Student: The target is replication protein RepA from Candidatus Thorarchaeota, possibly a single domain of it, and the binder is a nanobody.

Target sequence: MAEEKSYSRRKPSKLMRIRDLSAKITEPVRIMGIVVDSSPGSAVIQDIFDDVKKAKKIQVSVEGTLEIKHKYMLIGEVTEKKIEGGKELRLNATIAHNIDTFDIALYKEALEMEEQVTRSMIG

Starting nanobody: AVQLQASGGGFVQPGGSLRLSCAASGFTFKFASDNWFRQAPGKEREFVSEIFPSGGVTYYADSVKGRFTISRDNSKNTVYLQMNSLRAEDTATYYCAKKTFASGDGSDYLYWGQGTQVTVSS

Structure prediction before any mutation:
């Protein structure tokens, strides 16, 4: 299996919730999501870990065309684009892997445990 | 500036149908989703339906699933809400809105149109 260590000789990207992304993050990030809209070179990705109606979304620039309603892991840099009335985050993805067969429940448990530890240390 | 105009409301008997329209002008965001909300007197505005630009993904509130259908016509920059099997509890002012994607502070931008009244009564 392709492990993250075998793909990178540098520190691996951090898995993050879409709700926690910001343009202040300068290193590449990893997200997991469901494609809710797609066209060549672009997609809208919804966070995989929340109720579909409540999940946060981000626009992604990516090579090729991602499959709508399929799940992907994406790695890239977060940037901002000015829009009328504000700013919009984008992820400029260099890697996109279909993860329909991944054990998402295990990942969700790991993220929730990490968030719980962080909250206890701050609070 | 974004301008949204909702129309198509009216009076209808229970079990009847209406089709709402929302025409947009001045809007430049290619990836915004289109949304319908409704608000009954004395209640908070509630989500009804959402459609993304490609039309391949739609969302509905549980209370309207199977009765309402959202659609869009990109050539007319217009979104529709087909409402079938209407009930008294669907009585409300219906609003269309466009949702954009905001910075990482978690907020979504919504641009609201004028509402259109739907009244379901015998």
């Amino acid at each position: 299996m392709a492990e993250e260590k075998s793909y990178s000789r540098r520190k691996p990207s951090k898995l993050m919730r879409i709700r926690d992304l910001s343009a202040k993050i300068t290193e590449p990030v990893r997200i997991m999501g469901i494609v809710v809209d797609s066209s060549p070179g672009s997609a809208v990705i919804q966070d995989i870990f929340d109720d579909v109606k409540k999940a946060k979304k981000i626009q992604v620039s990516v090579e090729g065309t991602l499959e709508i309603k399929h799940k992907y892991m994406l790695i890239g840099e977060v940037t901002e684009k000015k829009i009328e009335g504000g700013k919009e985050l984008r992820l400029n993805a260099t890697i996109a892997h279909n993860i329909d067969t991944f054990d998402i429940a295990l990942y969700k448990e790991a993220l929730e445990m990490e968030e719980q530890v962080t909250r206890s240390m701050i609070g | 500036a974004v301008q949204l105009q909702a129309s198509g409301g009216g009076f209808v008997q229970p079990g009847g149908s209406l089709r709402l329209s929302c025409a947009a002008s001045g809007f430049t965001f290619k990836f915004a989703s289109d949304n319908w909300f409704r608000q009954a007197p004395g209640k908070e505005r509630e989500f009804v339906s959402e459609i993304f630009p490609s039309g391949g993904v739609t969302y509905y509130a549980d209370s309207v699933k199977g009765r309402f259908t959202i659609s869009r016509d990109n050539s007319k920059n217009t979104v529709y809400l087909q409402m079938n099997s209407l009930r008294a509890e669907d009585t409300a002012t219906y609003y269309c809105a466009k949702k954009t994607f905001a910075s990482g502070d978690g907020s979504d931008y919504l641009y609201w149109g004028q509402g259109t009244q739907v009244t379901v009564s015998s």

What is the site like?

Tutor: It centers on target strands where hydrophobic V36, V44 and L89 mix with charged D37 and K57, with helices and loops also contributing. Numbering runs sequentially along each chain. Every structure here is modeled, and every effect on binding is an estimate untested by experiment. Each design is compared with the parent, the best design so far.

Student: What does Y109R do?

Tutor: Predicted affinity falls. In the parent, this CDR3 tyrosine lies against the target's G85 and G86. The design has no reliable pose, but a flat ring plausibly suits that exposed backbone better than a flexible, charged chain.

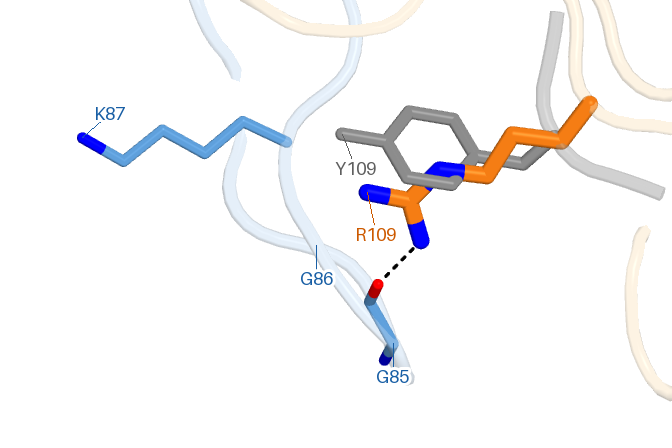
Y109R beside target G85, G86 and K87, with the old side chain gray, the new one orange and target residues blue. Here and below, any dashes link polar atoms that lie close in one sampled model; the text follows the consensus of the predictions, so the two can differ.

Student: And F52G?

Tutor: It is a far poorer predicted binder. F52 in CDR2 rests against the target's V36, D37 and K57. Glycine has no side chain to cover that surface, which may be why the model cannot place this design with confidence.

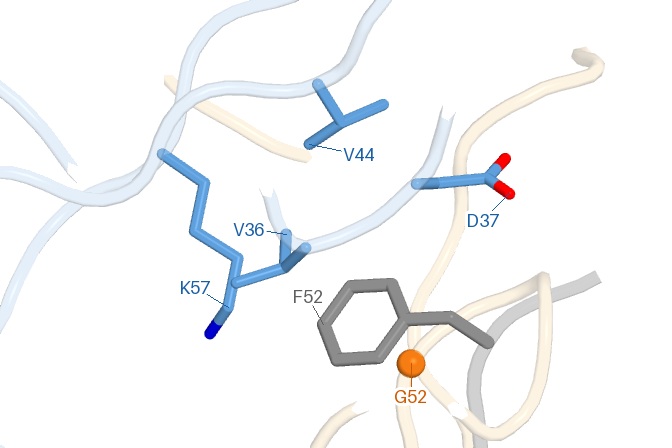
F52G with target V36, D37, V44 and K57.

Student: What about F31A+F52R?

Tutor: Predicted affinity is much lower. Besides replacing the ring at 52, this removes the CDR1 ring that meets the target's Q59. The new pose is uncertain. Arginine may sit badly beside the target's positive K57, but the two effects cannot be separated.

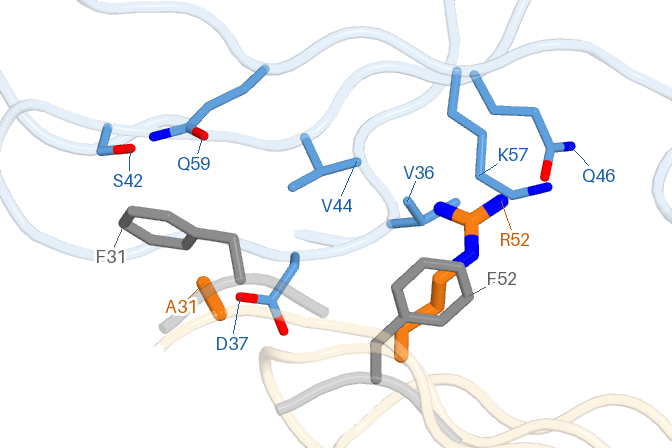
F31A+F52R laid onto the parent's pose, near target V36, D37, K57 and Q59.

Student: How does G26Y+V57I fare?

Tutor: It is less likely to bind, by the model. G26 in CDR1 has no lasting target contact, while V57 in CDR2 nestles against the target's V36 and K69. Either larger side chain could crowd its surroundings, though there is no trustworthy pose to show it.

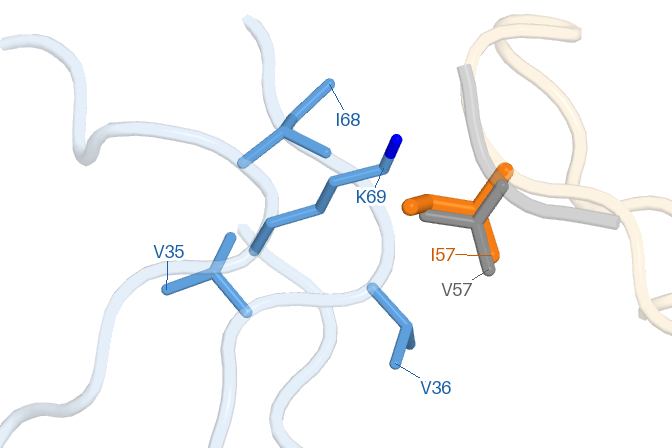
V57I with target V35, V36, I68 and K69.

Student: What happens with P53R?

Tutor: Predicted affinity rises, and this becomes the parent. The CDR2 proline sits against the target's D37, whereas arginine only grazes it. Elsewhere, binder F101 and Y109 gain contact with target I58 and I83 respectively, and binder F29 leaves target E84. A positive charge near D37 or a freer backbone might help, but the contacts give no clear explanation.

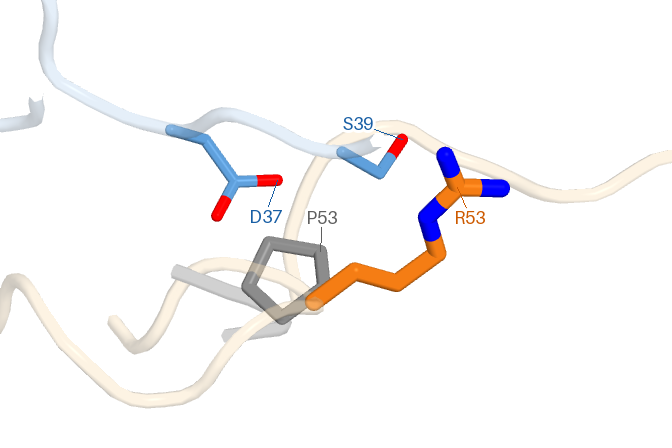
P53R with target D37 and S39.

Student: And adding A102M?

Tutor: This is a better predicted binder, so A102M is carried forward with P53R. Alanine in CDR3 offers a backbone hydrogen bond to the target's L89. Methionine keeps it, adds one to the backbone of K57, and fits against I18, K56, K57 and L89. Its long nonpolar chain probably fills space among the hydrophobic residues and lysine stems. The binder's recent contacts with target I58 and I83 drop away.

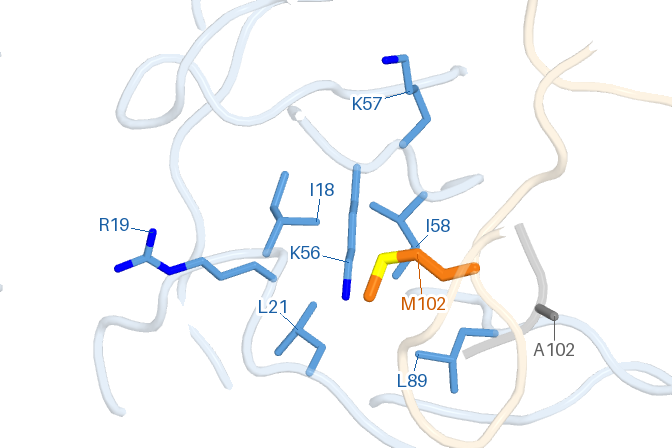
A102M among target I18, K56, K57 and L89.

Student: How does M102L compare?

Tutor: Predicted affinity is lower. Leucine still touches the target's K56 and L89 and keeps the backbone bond to L89, but loses I18 and K57. Binder K30 and Y111 gain hydrogen bonds to target S39 and E84, apparently without compensating. The branched side chain may fit less readily than flexible methionine.

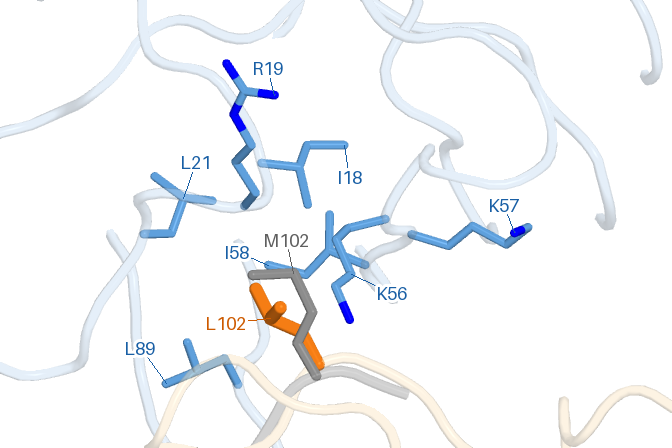
M102L among target I18, K56, K57 and L89.

Student: What does D105L do?

Tutor: Predicted affinity falls sharply. D105 in CDR3 only brushes the target's S22, and leucine finds no steady partner. The pose shifts: binder T100 picks up target I83 and E88, while M102 loses target I18, K56 and its backbone bond to L89. Aspartate may therefore matter by supporting the loop's shape.

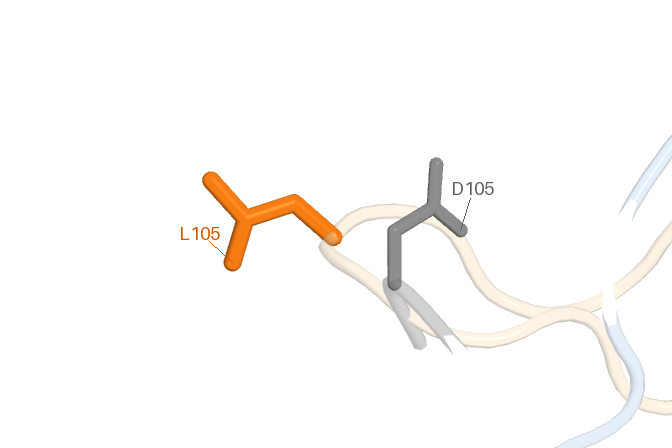
D105L, with the parent laid onto the new pose and no target residue close enough to draw.

Student: And F101Q?

Tutor: The design is far less likely to bind, by the model. F101 in CDR3 contacts the target's V44, K57, Q59 and E88. No dependable pose emerges with glutamine, whose smaller, polar side chain is presumably a poor substitute for a ring lying across valine and the carbon stems of its neighbors.

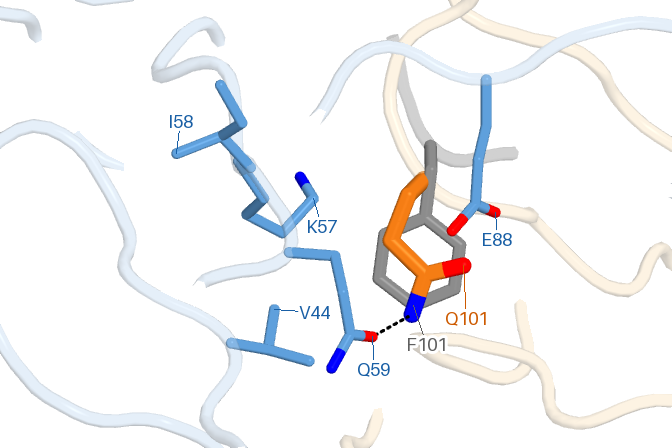
F101Q with target V44, K57, Q59 and E88.

Student: What about V57D?

Tutor: It is a much poorer predicted binder, with no clear placement. Valine's contacts are the target's V36 and K69. Although the lysine might seem to invite an acid, burying a charge against V36 is probably costly.

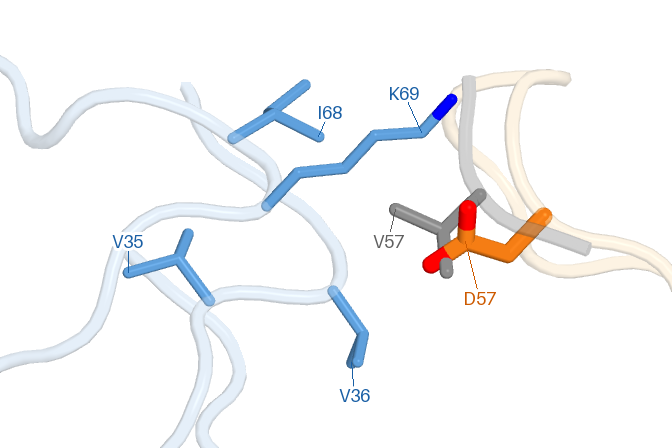
V57D with target V35, V36, I68 and K69.

Student: How does V57G+G104P fare?

Tutor: Predicted affinity is far lower. Glycine at 57 only skims the target's V36, D37 and I68. In CDR3, proline touches target K87 but loses G104's backbone hydrogen bond with target A23. The binder shifts, and its Y59 loses a hydrogen bond to target Q46 and contact with V52. Lost packing and a stiffer loop could both contribute.

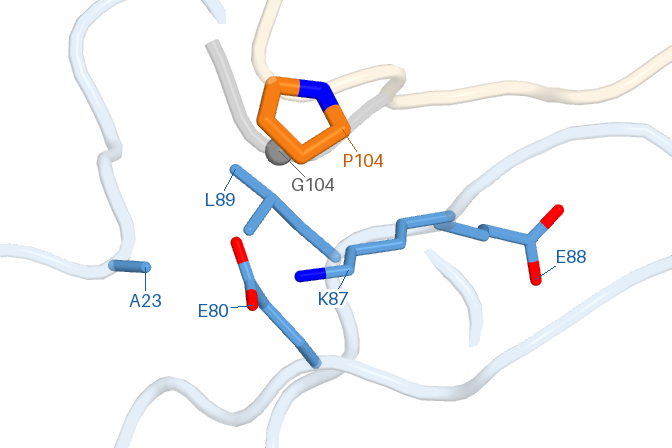
G104P with target A23, E80, K87, E88 and L89.

Student: What about M102L+L110V?

Tutor: Predicted affinity is about unchanged, and the parent stays. Here leucine reaches the target's I18, K56 and L89 and keeps the backbone bonds to K57 and L89. Position 110 in CDR3 has no stable target contact with either residue. Since M102L alone lowers predicted affinity, L110V may help indirectly, perhaps by letting the loop seat leucine better.

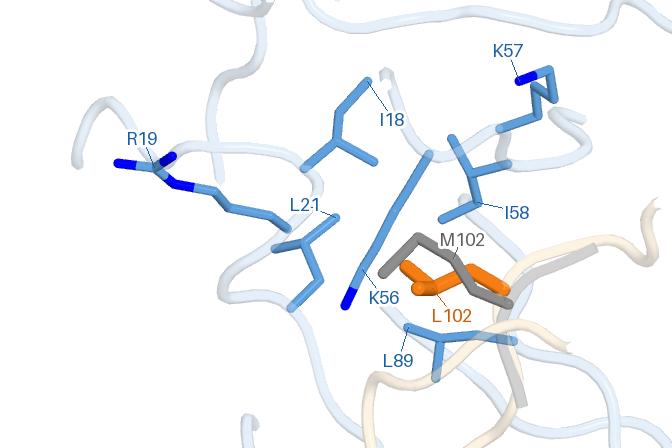
M102L with target I18, K56, K57 and L89.

Student: And A32Y+K99Q?

Tutor: Predicted affinity falls steeply. A32 in CDR1 touches the target's K57, whereas tyrosine meets V44. K99 in CDR3 puts a like charge near that same K57, and glutamine removes the charge while hardly making contact. That sounds helpful, yet binder R53 and S54 lose their backbone hydrogen bonds to target D37. Tyrosine's bulk may disturb CDR2, though neither change is tested alone.

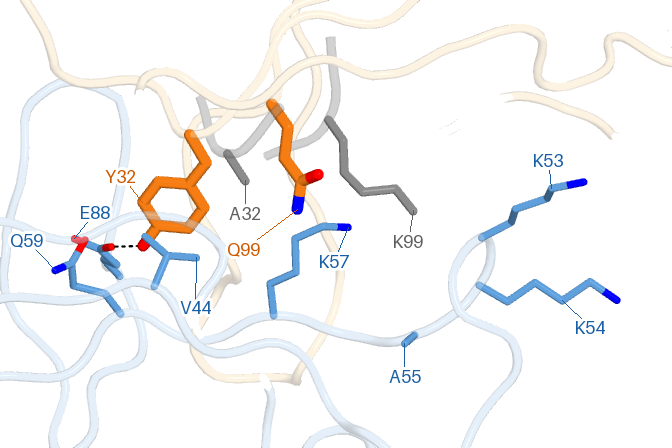
A32Y+K99Q with target V44, K57, Q59 and E88.

Student: What does F101M+G104R do?

Tutor: By the model, it is much less likely to bind. It replaces both the ring lying on the target's V44 and K57 and the glycine bonded to the backbone of target A23. The pose is too uncertain to read new contacts, and either replacement could be responsible.

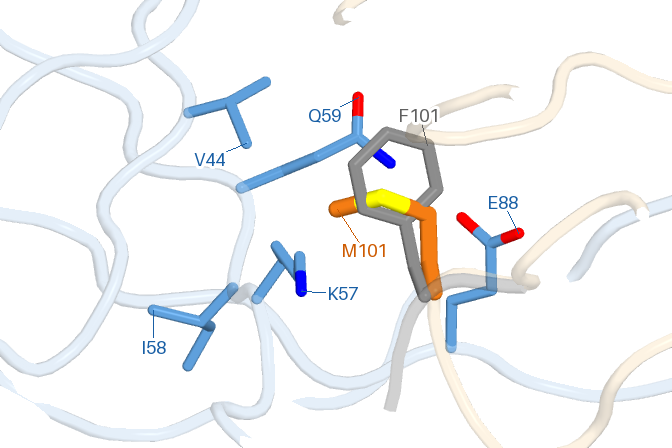
F101M laid onto the parent's pose, near target V44, K57, Q59 and E88.

Student: How about A32Q+D108E?

Tutor: Predicted affinity is higher, and both changes join the parent. Glutamine keeps alanine's contact with the target's K57. In CDR3, glutamate stays against target K56, as aspartate does, and adds a hydrogen bond to the backbone of K57, while binder F101 loses contact with that lysine. Glutamate's extra reach is a plausible reason, but the credit belongs to the pair.

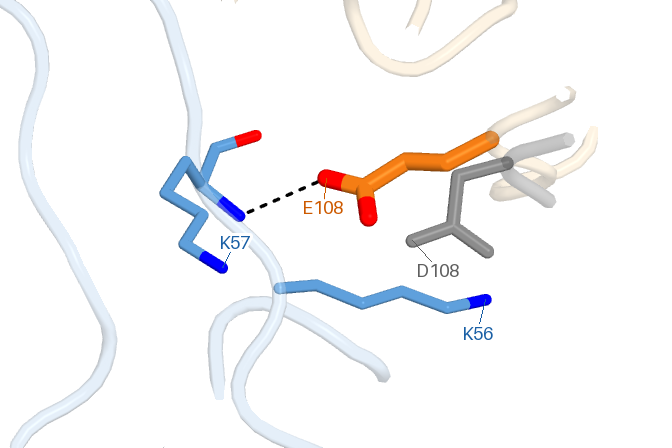
D108E with target K56 and K57.

Student: And M102P?

Tutor: It is a poorer predicted binder. In this parent, methionine lies against the target's I18, K56, I58 and L89. Proline retains the backbone bond with L89 but rests only on K57, and binder E108 loses its bond to that residue's backbone. The short ring probably cannot fill the space that methionine occupies.

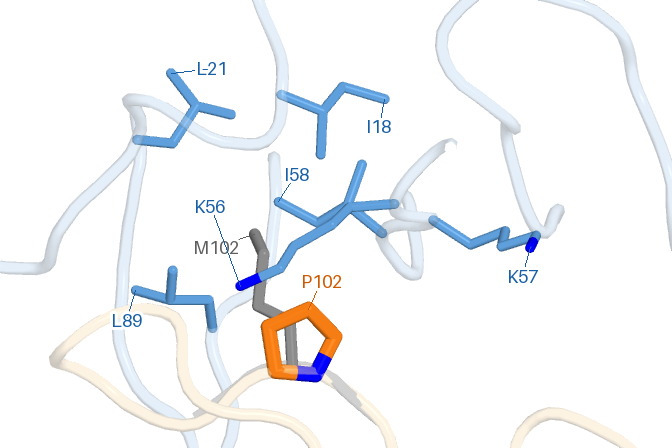
M102P among target I18, K56, K57, I58 and L89.

Student: What happens with R53G+G106Q?

Tutor: Predicted affinity is much lower. The parent's R53 and G106 make backbone hydrogen bonds to the target's D37 and K56 respectively. Glycine at 53 scarcely reaches D37, and glutamine at 106 in CDR3 holds no consistent contact. The pose moves, bringing binder F31 onto target D37 and S38 and taking M102 off target I18. Either change could alter a loop's shape, since glycine permits backbone angles that other residues resist.

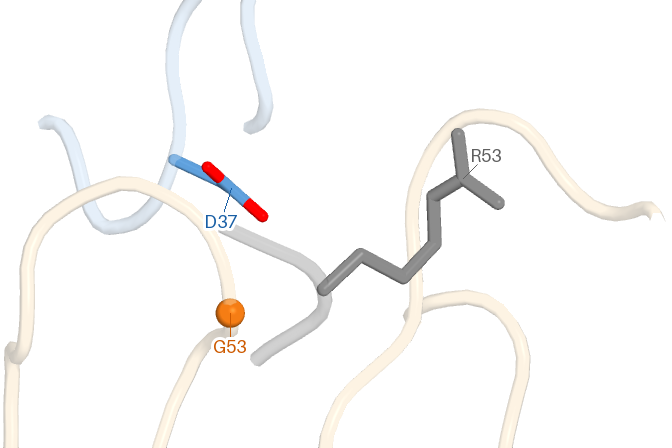
R53G with target D37.

Student: Which design is best overall?

Tutor: P53R+A102M+A32Q+D108E is a far better predicted binder than the start, although confidence in its modeled interface is only moderate.

Final sequence: AVQLQASGGGFVQPGGSLRLSCAASGFTFKFQSDNWFRQAPGKEREFVSEIFRSGGVTYYADSVKGRFTISRDNSKNTVYLQMNSLRAEDTATYYCAKKTFMSGDGSEYLYWGQGTQVTVSS

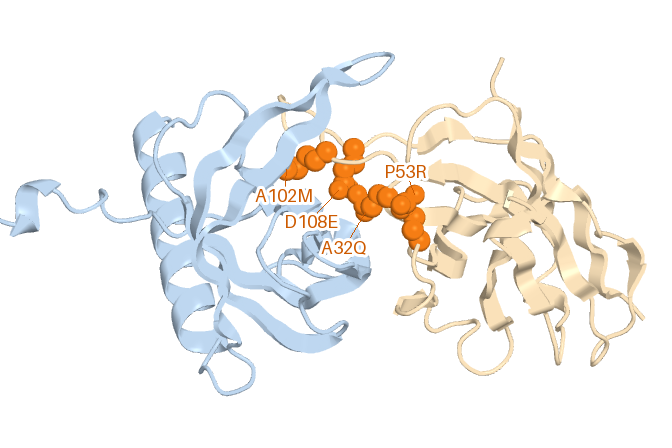
The whole final complex, with the target pale blue, the binder pale orange and side chains that differ from the start as orange spheres.

Student: What does this target want from a binder?

Tutor: The predictions favor nonpolar packing edged by hydrogen bonds. In CDR2, that means aromatic F52 over the target's V36, D37 and K57, and small, hydrophobic V57 against V36 and K69. Arginine is preferred to proline at binder position 53, with R53 and S54 bonding to target D37 and Y59 to target Q46.

In CDR3, they favor aromatic F101 against target V44 and a long, flexible, hydrophobic side chain at 102 reaching target I18 and L89. Methionine does best there, with leucine matching it only alongside L110V. Binder Q32 and E108 are favored as a pair beside target K56 and K57.

The predictions argue against removing the rings at binder positions 52 and 101, putting an acid at 57 or arginine at 109, and replacing D105 with leucine, despite its minimal contact. They also suggest keeping G104 and G106, whose backbones bond to the target, and avoiding a bulky ring at 32, though that evidence comes only from paired changes.